# A nanobody against copper resistance protein C

The target is copper resistance protein C from Pseudomonadota.

Target sequence: MAILALAVSINASAHAILTDSTPKPNGSVPAGHLALMLKYNSKIDQARSRLILIAPDKSETPLAITANTGKPNELDSAADLKPGAYTIRWQALALDGHITRGDLPFTVTAAP

Starting nanobody, numbered sequentially rather than by an antibody scheme: EVQLVESGGGLVQAGGSLRLSCVASGITIGTRVMAWYRQPPGNERDWVATIRGSSTRYADSVKGRFTVSRDNAKNTLYLQMNSLEPEDTATYYCWDQKDNIWGQGTLVTVSS

Co-folded model of the target and the binder:
């Protein structure tokens, strides 16, 4: 799987770039309690960043972000999910005030 | 090779207790997100409990009766099941979220 890593670092651009996640983009996870993690290339303001869960019926639910000062480039959350296609719409606030946005699509399946 | 191997299942009368073990090899369970699922006969595999670092979560049907824990020195995840009910009859599976690895399961039968 190719990850498009856009290394844009010229002249003080410090936008947070999503570098790893659980679930993976377009990945599959079993239904139940899902631990969520979004990891960025730079430190982020965990309290002012946002995660929105978009359910299969298109309803949107804000996800609580658990503070984790030991991992300052990471947003940690969790959700209890039934099978279906989901998206996390994320907004990461870098400590220098830049905001980056993206989507993390994934599928929840019945557990095997 | 990465494996999770459950043990400790068996036949128990309602009200009884069992402790399940899940021994990991090929990975170090450490602070990984690990979970227990169960599959009642003829039904889907359902989430039971999750441990994330030192934090635990439980399905409503088992809260107060089941406890998930781990012993990192033995690389082992546990499920202590107390006050067992016939509805707890299932094959119990351990799951590693990071690598999406399942054990082969251990059967628990609770007789009335």
């Amino acid at each position: 799987m190719a990850i498009l890593a856009l290394a844009v670092s010229i002249n003080a651009s410090a936008h947070a770039i999503l570098t790893d996640s659980t679930p993976k983009p377009n990945g599959s996870v079993p239904a139940g309690h899902l631990a969520l993690m979004l990891k960025y290339n730079s430190k982020i303001d965990q309290a002012r960043s946002r995660l929105i869960l978009i359910a299969p019926d298109k309803s949107e639910t804000p996800l609580a972000i658990t503070a984790n000062t030991g991992k300052p480039n990471e947003l940690d959350s969790a959700a209890d999910l039934k099978p279906g296609a989901y998206t996390i719409r994320w907004q990461a606030l870098a400590l220098d005030g830049h905001i980056t946005r993206g989507d993390l699509p994934f599928t929840v399946t019945a557990a095997p | 090779e990465v494996q999770l191997v459950e043990s400790g299942g068996g036949l128990v009368q309602a009200g009884g207790s069992l402790r399940l073990s899940c021994v990991a090899s090929g990975i170090t369970i450490g602070t990984r997100v690990m979970a227990w699922y169960r599959q009642p006969p003829g039904n889907e595999r359902d989430w039971v409990a999750t441990i994330r670092g030192s934090s635990t979560r439980y399905a409503d049907s088992v809260k107060g009766r089941f406890t998930v824990s781990r012993d990192n020195a033995k690389n082992t995840l546990y499920l202590q099941m107390n006050s067992l009910e016939p509805e707890d009859t299932a094959t119990y599976y351990c799951w590693d979220q990071k690598d999406n690895i399942w054990g082969q399961g251990t059967l628990v039968t609770v007789s009335s």

All structures here are predicted, and every binding outcome is computed from them rather than measured.

## Gln97Tyr

The first design puts tyrosine in place of the binder's Gln97, a CDR3 residue that rests against target Thr22 and Ala35 and hydrogen-bonds to the Ala35 backbone. Carrying Gln97Tyr, the binder is predicted to be severely impaired relative to the starting design, which remains the running best.

No reliable binding pose emerges. The rigid aromatic ring probably cannot reproduce the hydrogen bond made by the slender glutamine.

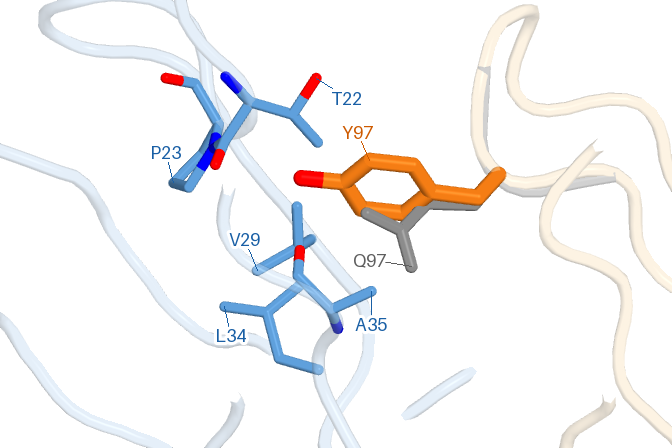
Gln97Tyr overlaid on the earlier pose near target Thr22, Leu34 and Ala35, with the old side chain gray, the new one orange and target residues blue. Only one of the repeated predictions is pictured each time, with dashes for its possible hydrogen bonds; the description keeps to bonds found in a majority of the models.

## Gln97Pro

Proline now replaces the same glutamine, the partner of target Thr22 and Ala35. In comparison to the running best, the binder carrying Gln97Pro shows a large loss of predicted affinity, and the change is dropped.

The complex cannot be modelled with confidence. Proline has no side-chain amide and restricts the backbone, so it may both remove the hydrogen bond and distort CDR3.

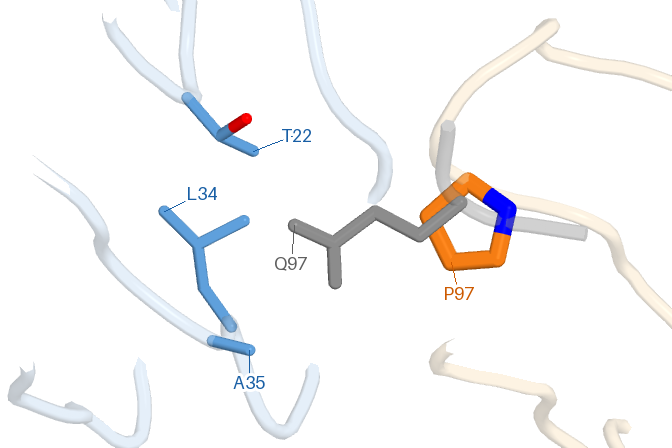
Gln97Pro overlaid on the earlier pose beside target Thr22, Leu34 and Ala35.

## Val33Ser

In CDR1, the binder's Val33, which lies against target Ala35, becomes serine. The binder with Val33Ser is predicted to outbind the running best, and takes its place.

Ser33 only grazes Ala35. Binder Arg45 also loses contact with target Pro112, and binder Arg52 gives up its salt bridge to target Asp76 and its hydrogen bond to the Ser77 backbone. These losses do not explain the gain, although a smaller side chain may let neighboring residues settle more favorably.

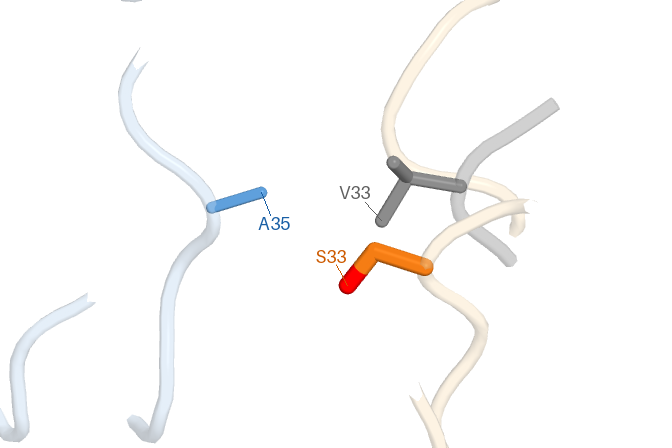
Val33Ser beside target Ala35.

## Ser33Gly + Arg57Glu

Glycine replaces binder Ser33, which skims target Ala35, and glutamate replaces Arg57 in CDR2, which contacts target His33 and forms a salt bridge with Asp80. The computed effect on target engagement is a sharp reduction relative to the running best, and neither change is kept.

The binder's placement becomes uncertain. Glutamate could repel Asp80 and glycine could loosen CDR1, but the two effects cannot be separated.

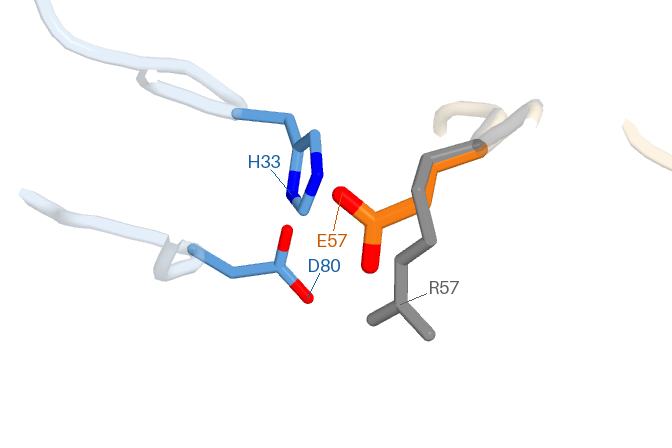
Arg57Glu overlaid on the earlier pose near target His33 and Asp80.

## Thr50Ile

The binder's Thr50, in CDR2, touches target His33 and hydrogen-bonds to its backbone; here it becomes isoleucine. The predicted consequence is greatly weakened binding, so threonine stays.

There is no dependable pose to inspect. Both side chains are beta-branched, which points to the missing hydroxyl or the added bulk as the likely cause.

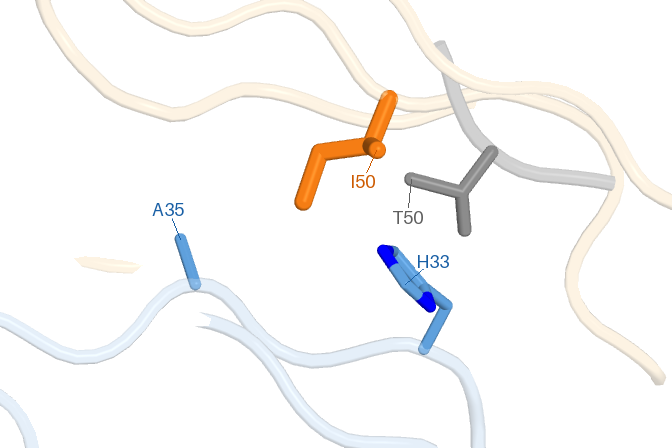
Thr50Ile with target His33 and Ala35.

## Gln97Leu

Leucine replaces binder Gln97, which in the running best touches target Thr22, Leu34 and Ala35 and retains its backbone hydrogen bond. In terms of predicted binding, Gln97Leu is a long step backward, and it is set aside.

The model yields no convincing arrangement of the complex. Leucine is close to glutamine in size but wholly nonpolar, suggesting that filling this space is not enough.

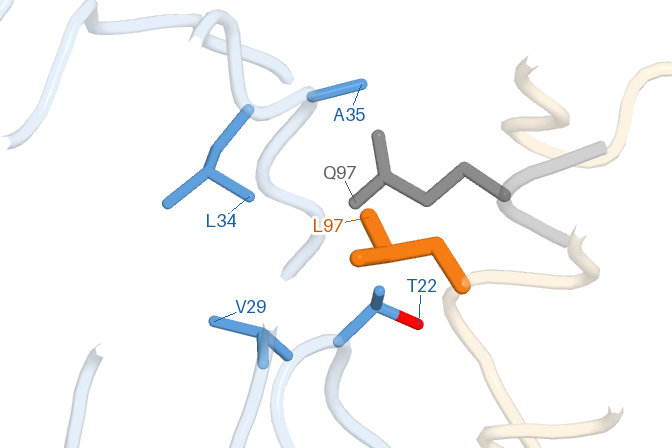
Gln97Leu among target Thr22, Val29, Leu34 and Ala35.

## Ser33Ile + Gln97Met

Isoleucine replaces binder Ser33, at the edge of target Ala35, while methionine replaces Gln97, the hydrogen-bond partner of that alanine's backbone. Carrying both changes, the binder is expected to be heavily impaired in relation to the running best, which stands.

No trustworthy pose is found. Both changes exchange a polar group for a hydrophobic one near Ala35, and this design alone cannot apportion the loss.

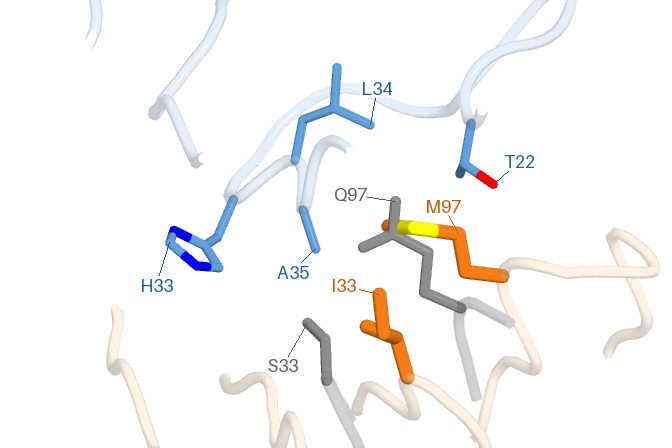
Ser33Ile + Gln97Met near target Thr22, His33, Leu34 and Ala35.

## Ser33Ile

Isoleucine alone now replaces binder Ser33, which makes only glancing contact with target Ala35. Compared with the running best, this binder shows a large loss of computed affinity, and serine is retained.

Ile33 sits against Ala35, and binder Arg52 regains its links to target Asp76 and the Ser77 backbone. The pattern resembles that seen with valine, so a branched hydrophobic residue here may hold the binder in a less favorable position despite the added contacts.

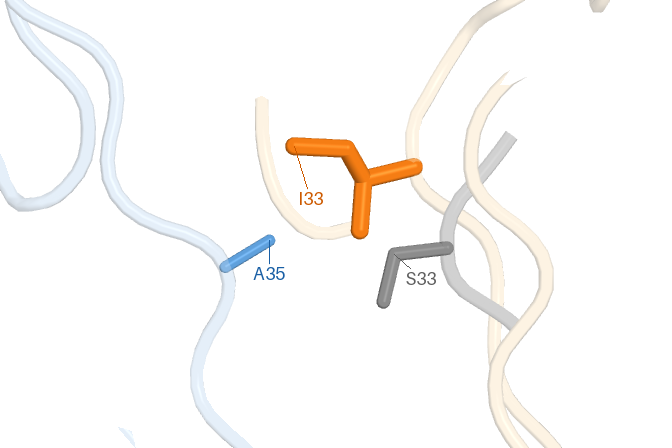
Ser33Ile beside target Ala35.

## Gln97Met

Methionine alone replaces binder Gln97, which contacts target Thr22, Leu34 and Ala35. The binder with Gln97Met is predicted to underperform the running best by a wide margin and is not carried forward.

Met97 keeps these neighbors and reaches target Pro23, but makes no hydrogen bond to Ala35. Elsewhere, binder Arg45 meets target Pro112, binder Arg52 bonds to the target's Leu36 backbone, and binder Lys98 pairs with target Asp20. These additions apparently cannot make up for the glutamine amide.

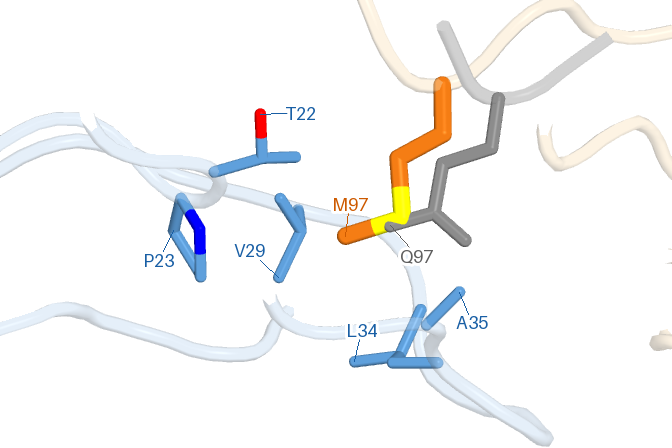
Gln97Met among target Thr22, Pro23, Val29, Leu34 and Ala35.

## Thr28Ile + Arg57His

Binder Thr28, a CDR1 residue with no persistent target contact, becomes isoleucine, and Arg57, which touches target His33 and pairs with Asp80, becomes histidine. Modelled target engagement is improved, and this design becomes the running best with both changes.

Ile28 likewise makes no lasting contact. His57 gives up the salt bridge but stays against target His33 and now hydrogen-bonds to it. That pairing is a plausible source of the gain, though an indirect contribution from Ile28 cannot be excluded.

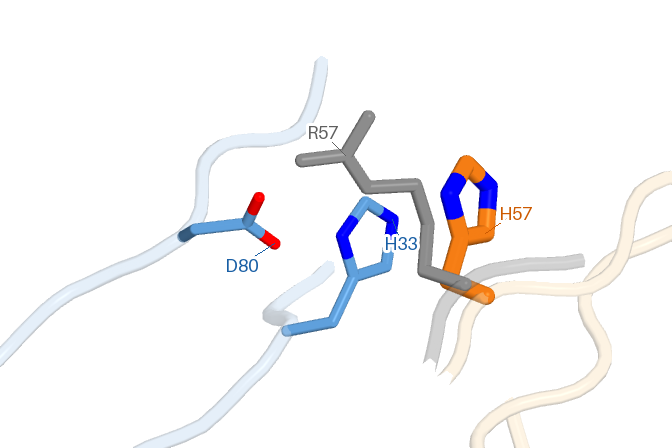
Arg57His with target His33 and Asp80.

## Arg52Ile

Isoleucine replaces the binder's Arg52, in CDR2, whose only contact in the running best is with target Ala35. The predicted consequence is strengthened binding, and Arg52Ile is carried forward.

Ile52 also lies against Ala35, and the hydrogen bond from binder Thr50 to the target's His33 backbone reappears. A compact hydrophobic side chain probably suits the alanine methyl better than a flexible, charged one that has no salt bridge to the target.

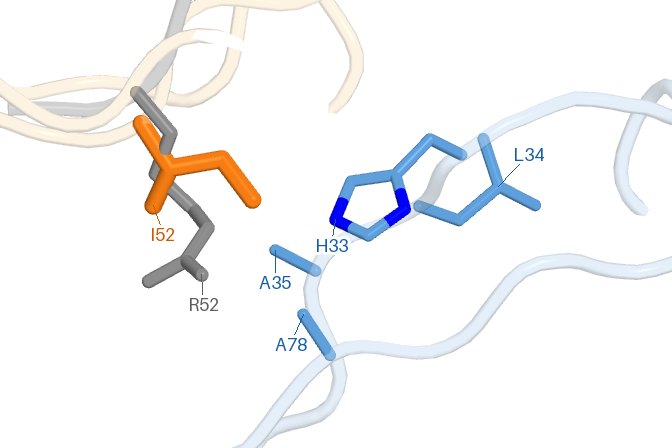
Arg52Ile near target His33, Leu34, Ala35 and Ala78.

## Ser33Arg + Ile52Val

Binder Ser33, which brushes target Ala35, becomes arginine, while Ile52, which rests on that alanine, shortens to valine. For predicted binding, the pair is a major step backward from the running best and is discarded.

Arg33 contacts Ala35, Val52 has no consistent hold on the target, and binder Gln97 loses target Leu34. Crowding by the arginine, the shorter reach of valine, or both may be responsible.

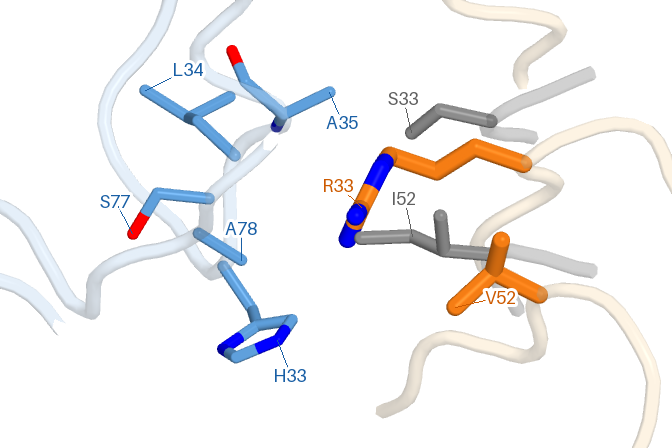
Ser33Arg + Ile52Val near target His33, Leu34, Ala35, Ser77 and Ala78.

## His57Phe + Trp95Met

Phenylalanine replaces binder His57, which hydrogen-bonds to target His33, and methionine replaces Trp95, a CDR3 residue spanning target Pro30 and Leu34. With these changes, the binder is predicted to be strongly impaired in relation to the running best, and neither is adopted.

Phe57 touches His33 without the hydrogen bond, and Met95 reaches only Pro30. Binder Gln97 loses its packing against target Thr22 and Ala35 while gaining a bond to the His33 backbone. Binder Lys98 pairs with target Asp20, and binder Asn100 bonds to the target's Ser28 backbone. CDR3 seems to shift unfavorably, but neither change can be singled out.

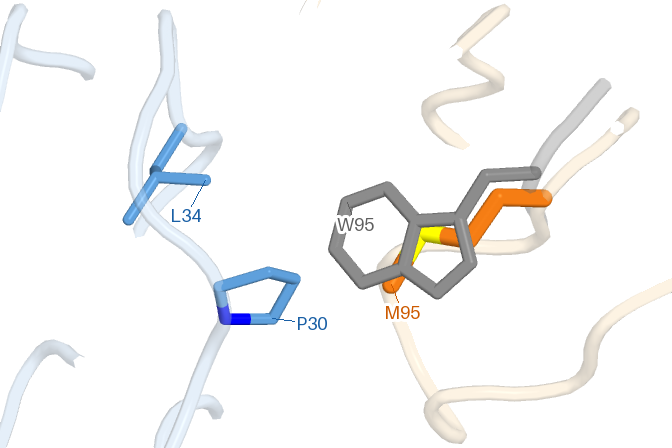
Trp95Met beside target Pro30 and Leu34.

## Ser33Val + Gln97Met

Binder Ser33, scarcely in contact with target Ala35, reverts to valine, and methionine replaces Gln97 beside target Thr22, Leu34 and Ala35. In comparison to the running best, this binder shows a steep loss of expected affinity, so both changes are dropped.

Val33 meets Ala35, while Met97 keeps Thr22 and Leu34 but loses Ala35 and the hydrogen bond. Each residue fares worse than serine or glutamine, respectively, in earlier single comparisons, so both may contribute.

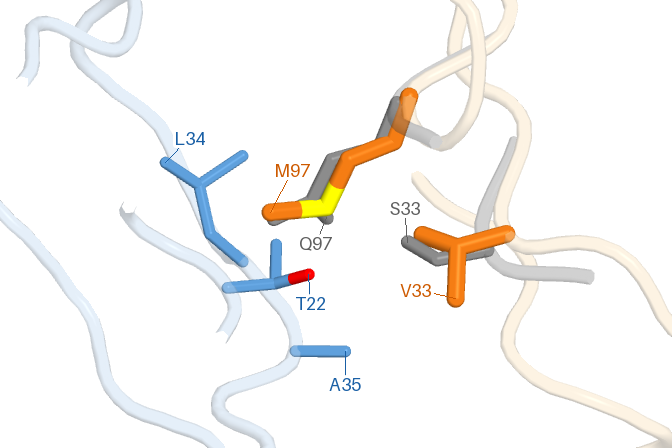
Ser33Val + Gln97Met with target Thr22, Leu34 and Ala35.

## Ile52Val + Gln97Asn

Two binder side chains each lose a carbon: Ile52, which contacts target Ala35, and Gln97, which contacts target Thr22, Leu34 and Ala35. The binder with Ile52Val + Gln97Asn is computed to fall far short of the running best, which is retained.

Asn97 preserves both the contact and the hydrogen bond with Ala35 but misses Thr22 and Leu34, and Val52 slips out of regular contact. Binder Arg45 gains target Pro112, and binder Asn100 bonds to the target's Ser28 backbone. The Ala35 hydrogen bond does not rescue this design, so reach probably matters at one or both positions.

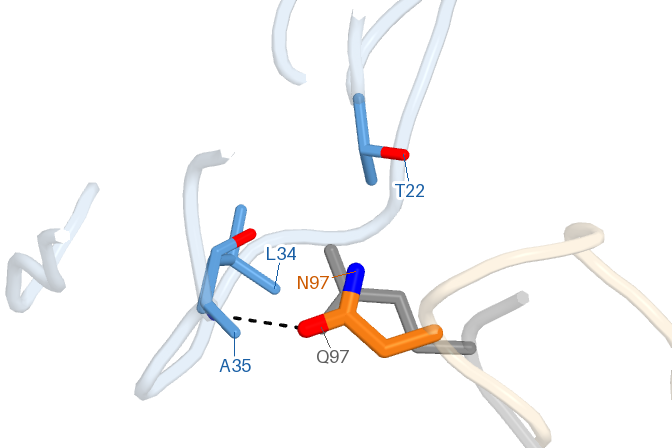
Gln97Asn near target Thr22, Leu34 and Ala35.

## Ile52Val + Trp95Arg

Valine replaces binder Ile52 next to target Ala35, and arginine replaces Trp95 over target Pro30 and Leu34. Predicted target engagement is greatly reduced relative to the running best, and the pair is rejected.

The binder cannot be placed with any assurance. A charged side chain is probably a poor partner for nonpolar proline and leucine, although the valine may share responsibility.

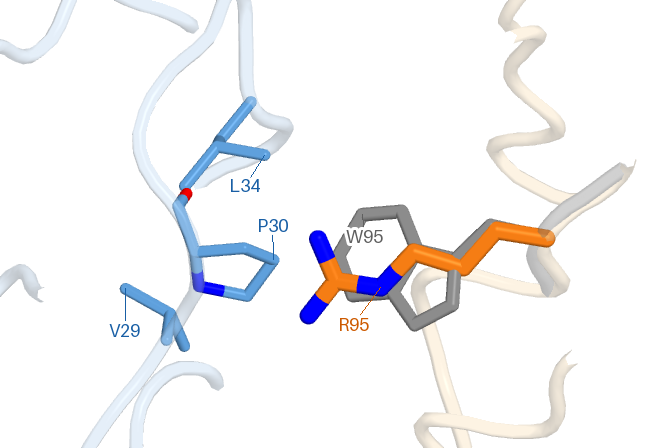
Trp95Arg overlaid on the earlier pose near target Val29, Pro30 and Leu34.

## Thr28Ile + Val33Ser + Arg52Ile + Arg57His

The best design overall carries these four changes. It is predicted to bind far better than the starting nanobody, and its interface is modelled with confidence.

Final sequence: EVQLVESGGGLVQAGGSLRLSCVASGIIIGTRSMAWYRQPPGNERDWVATIIGSSTHYADSVKGRFTVSRDNAKNTLYLQMNSLEPEDTATYYCWDQKDNIWGQGTLVTVSS

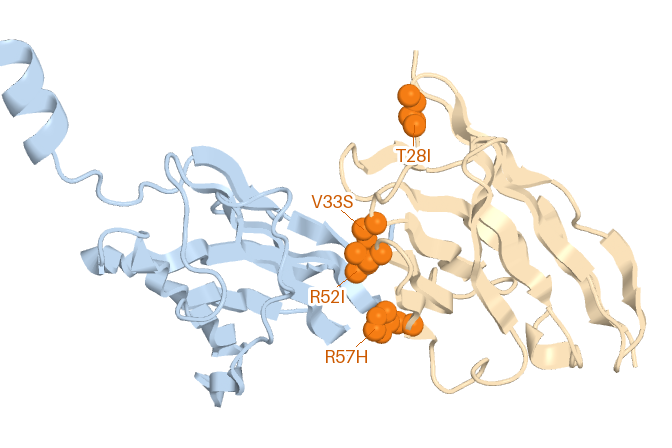
The whole final complex, with the target pale blue, the binder pale orange and the side chains that differ from the start as orange spheres.

## What the target wants from a binder

The predictions favor a binder that covers the largely nonpolar target stretch from Pro30 to Ala35 while hydrogen-bonding to its backbone. Binder Tyr37, Thr50 and Gln97 supply those bonds, to target Ala31, His33 and Ala35 respectively. Glutamine at binder position 97 appears to combine a suitable polar group with enough length to reach target Thr22 and Leu34, and position 50 prefers hydroxyl-bearing threonine to isoleucine.

Large side chains surround these bonds. Binder Trp95 covers target Pro30 and Leu34, though it is changed only alongside other residues. In the binder's framework, Trp47 lies against target Gly32 and His33, while Tyr37, Arg45 and Trp102 together contact target Pro30, Ala111 and Pro112; alternatives at these positions are untested.

Elsewhere on the binder, the predictions favor a small serine at 33, a hydrophobic isoleucine at 52 and, less certainly, a hydrogen-bonding histidine at 57. They disfavor bulk at 33 and the loss of the native polar groups at 50 and 97. Combinations that shorten Ile52, replace Trp95 or put an acid at 57 also fare poorly. Extra salt bridges appear in several designs predicted to be much weaker, so they seem to be no substitute for a close fit along the central stretch of the target.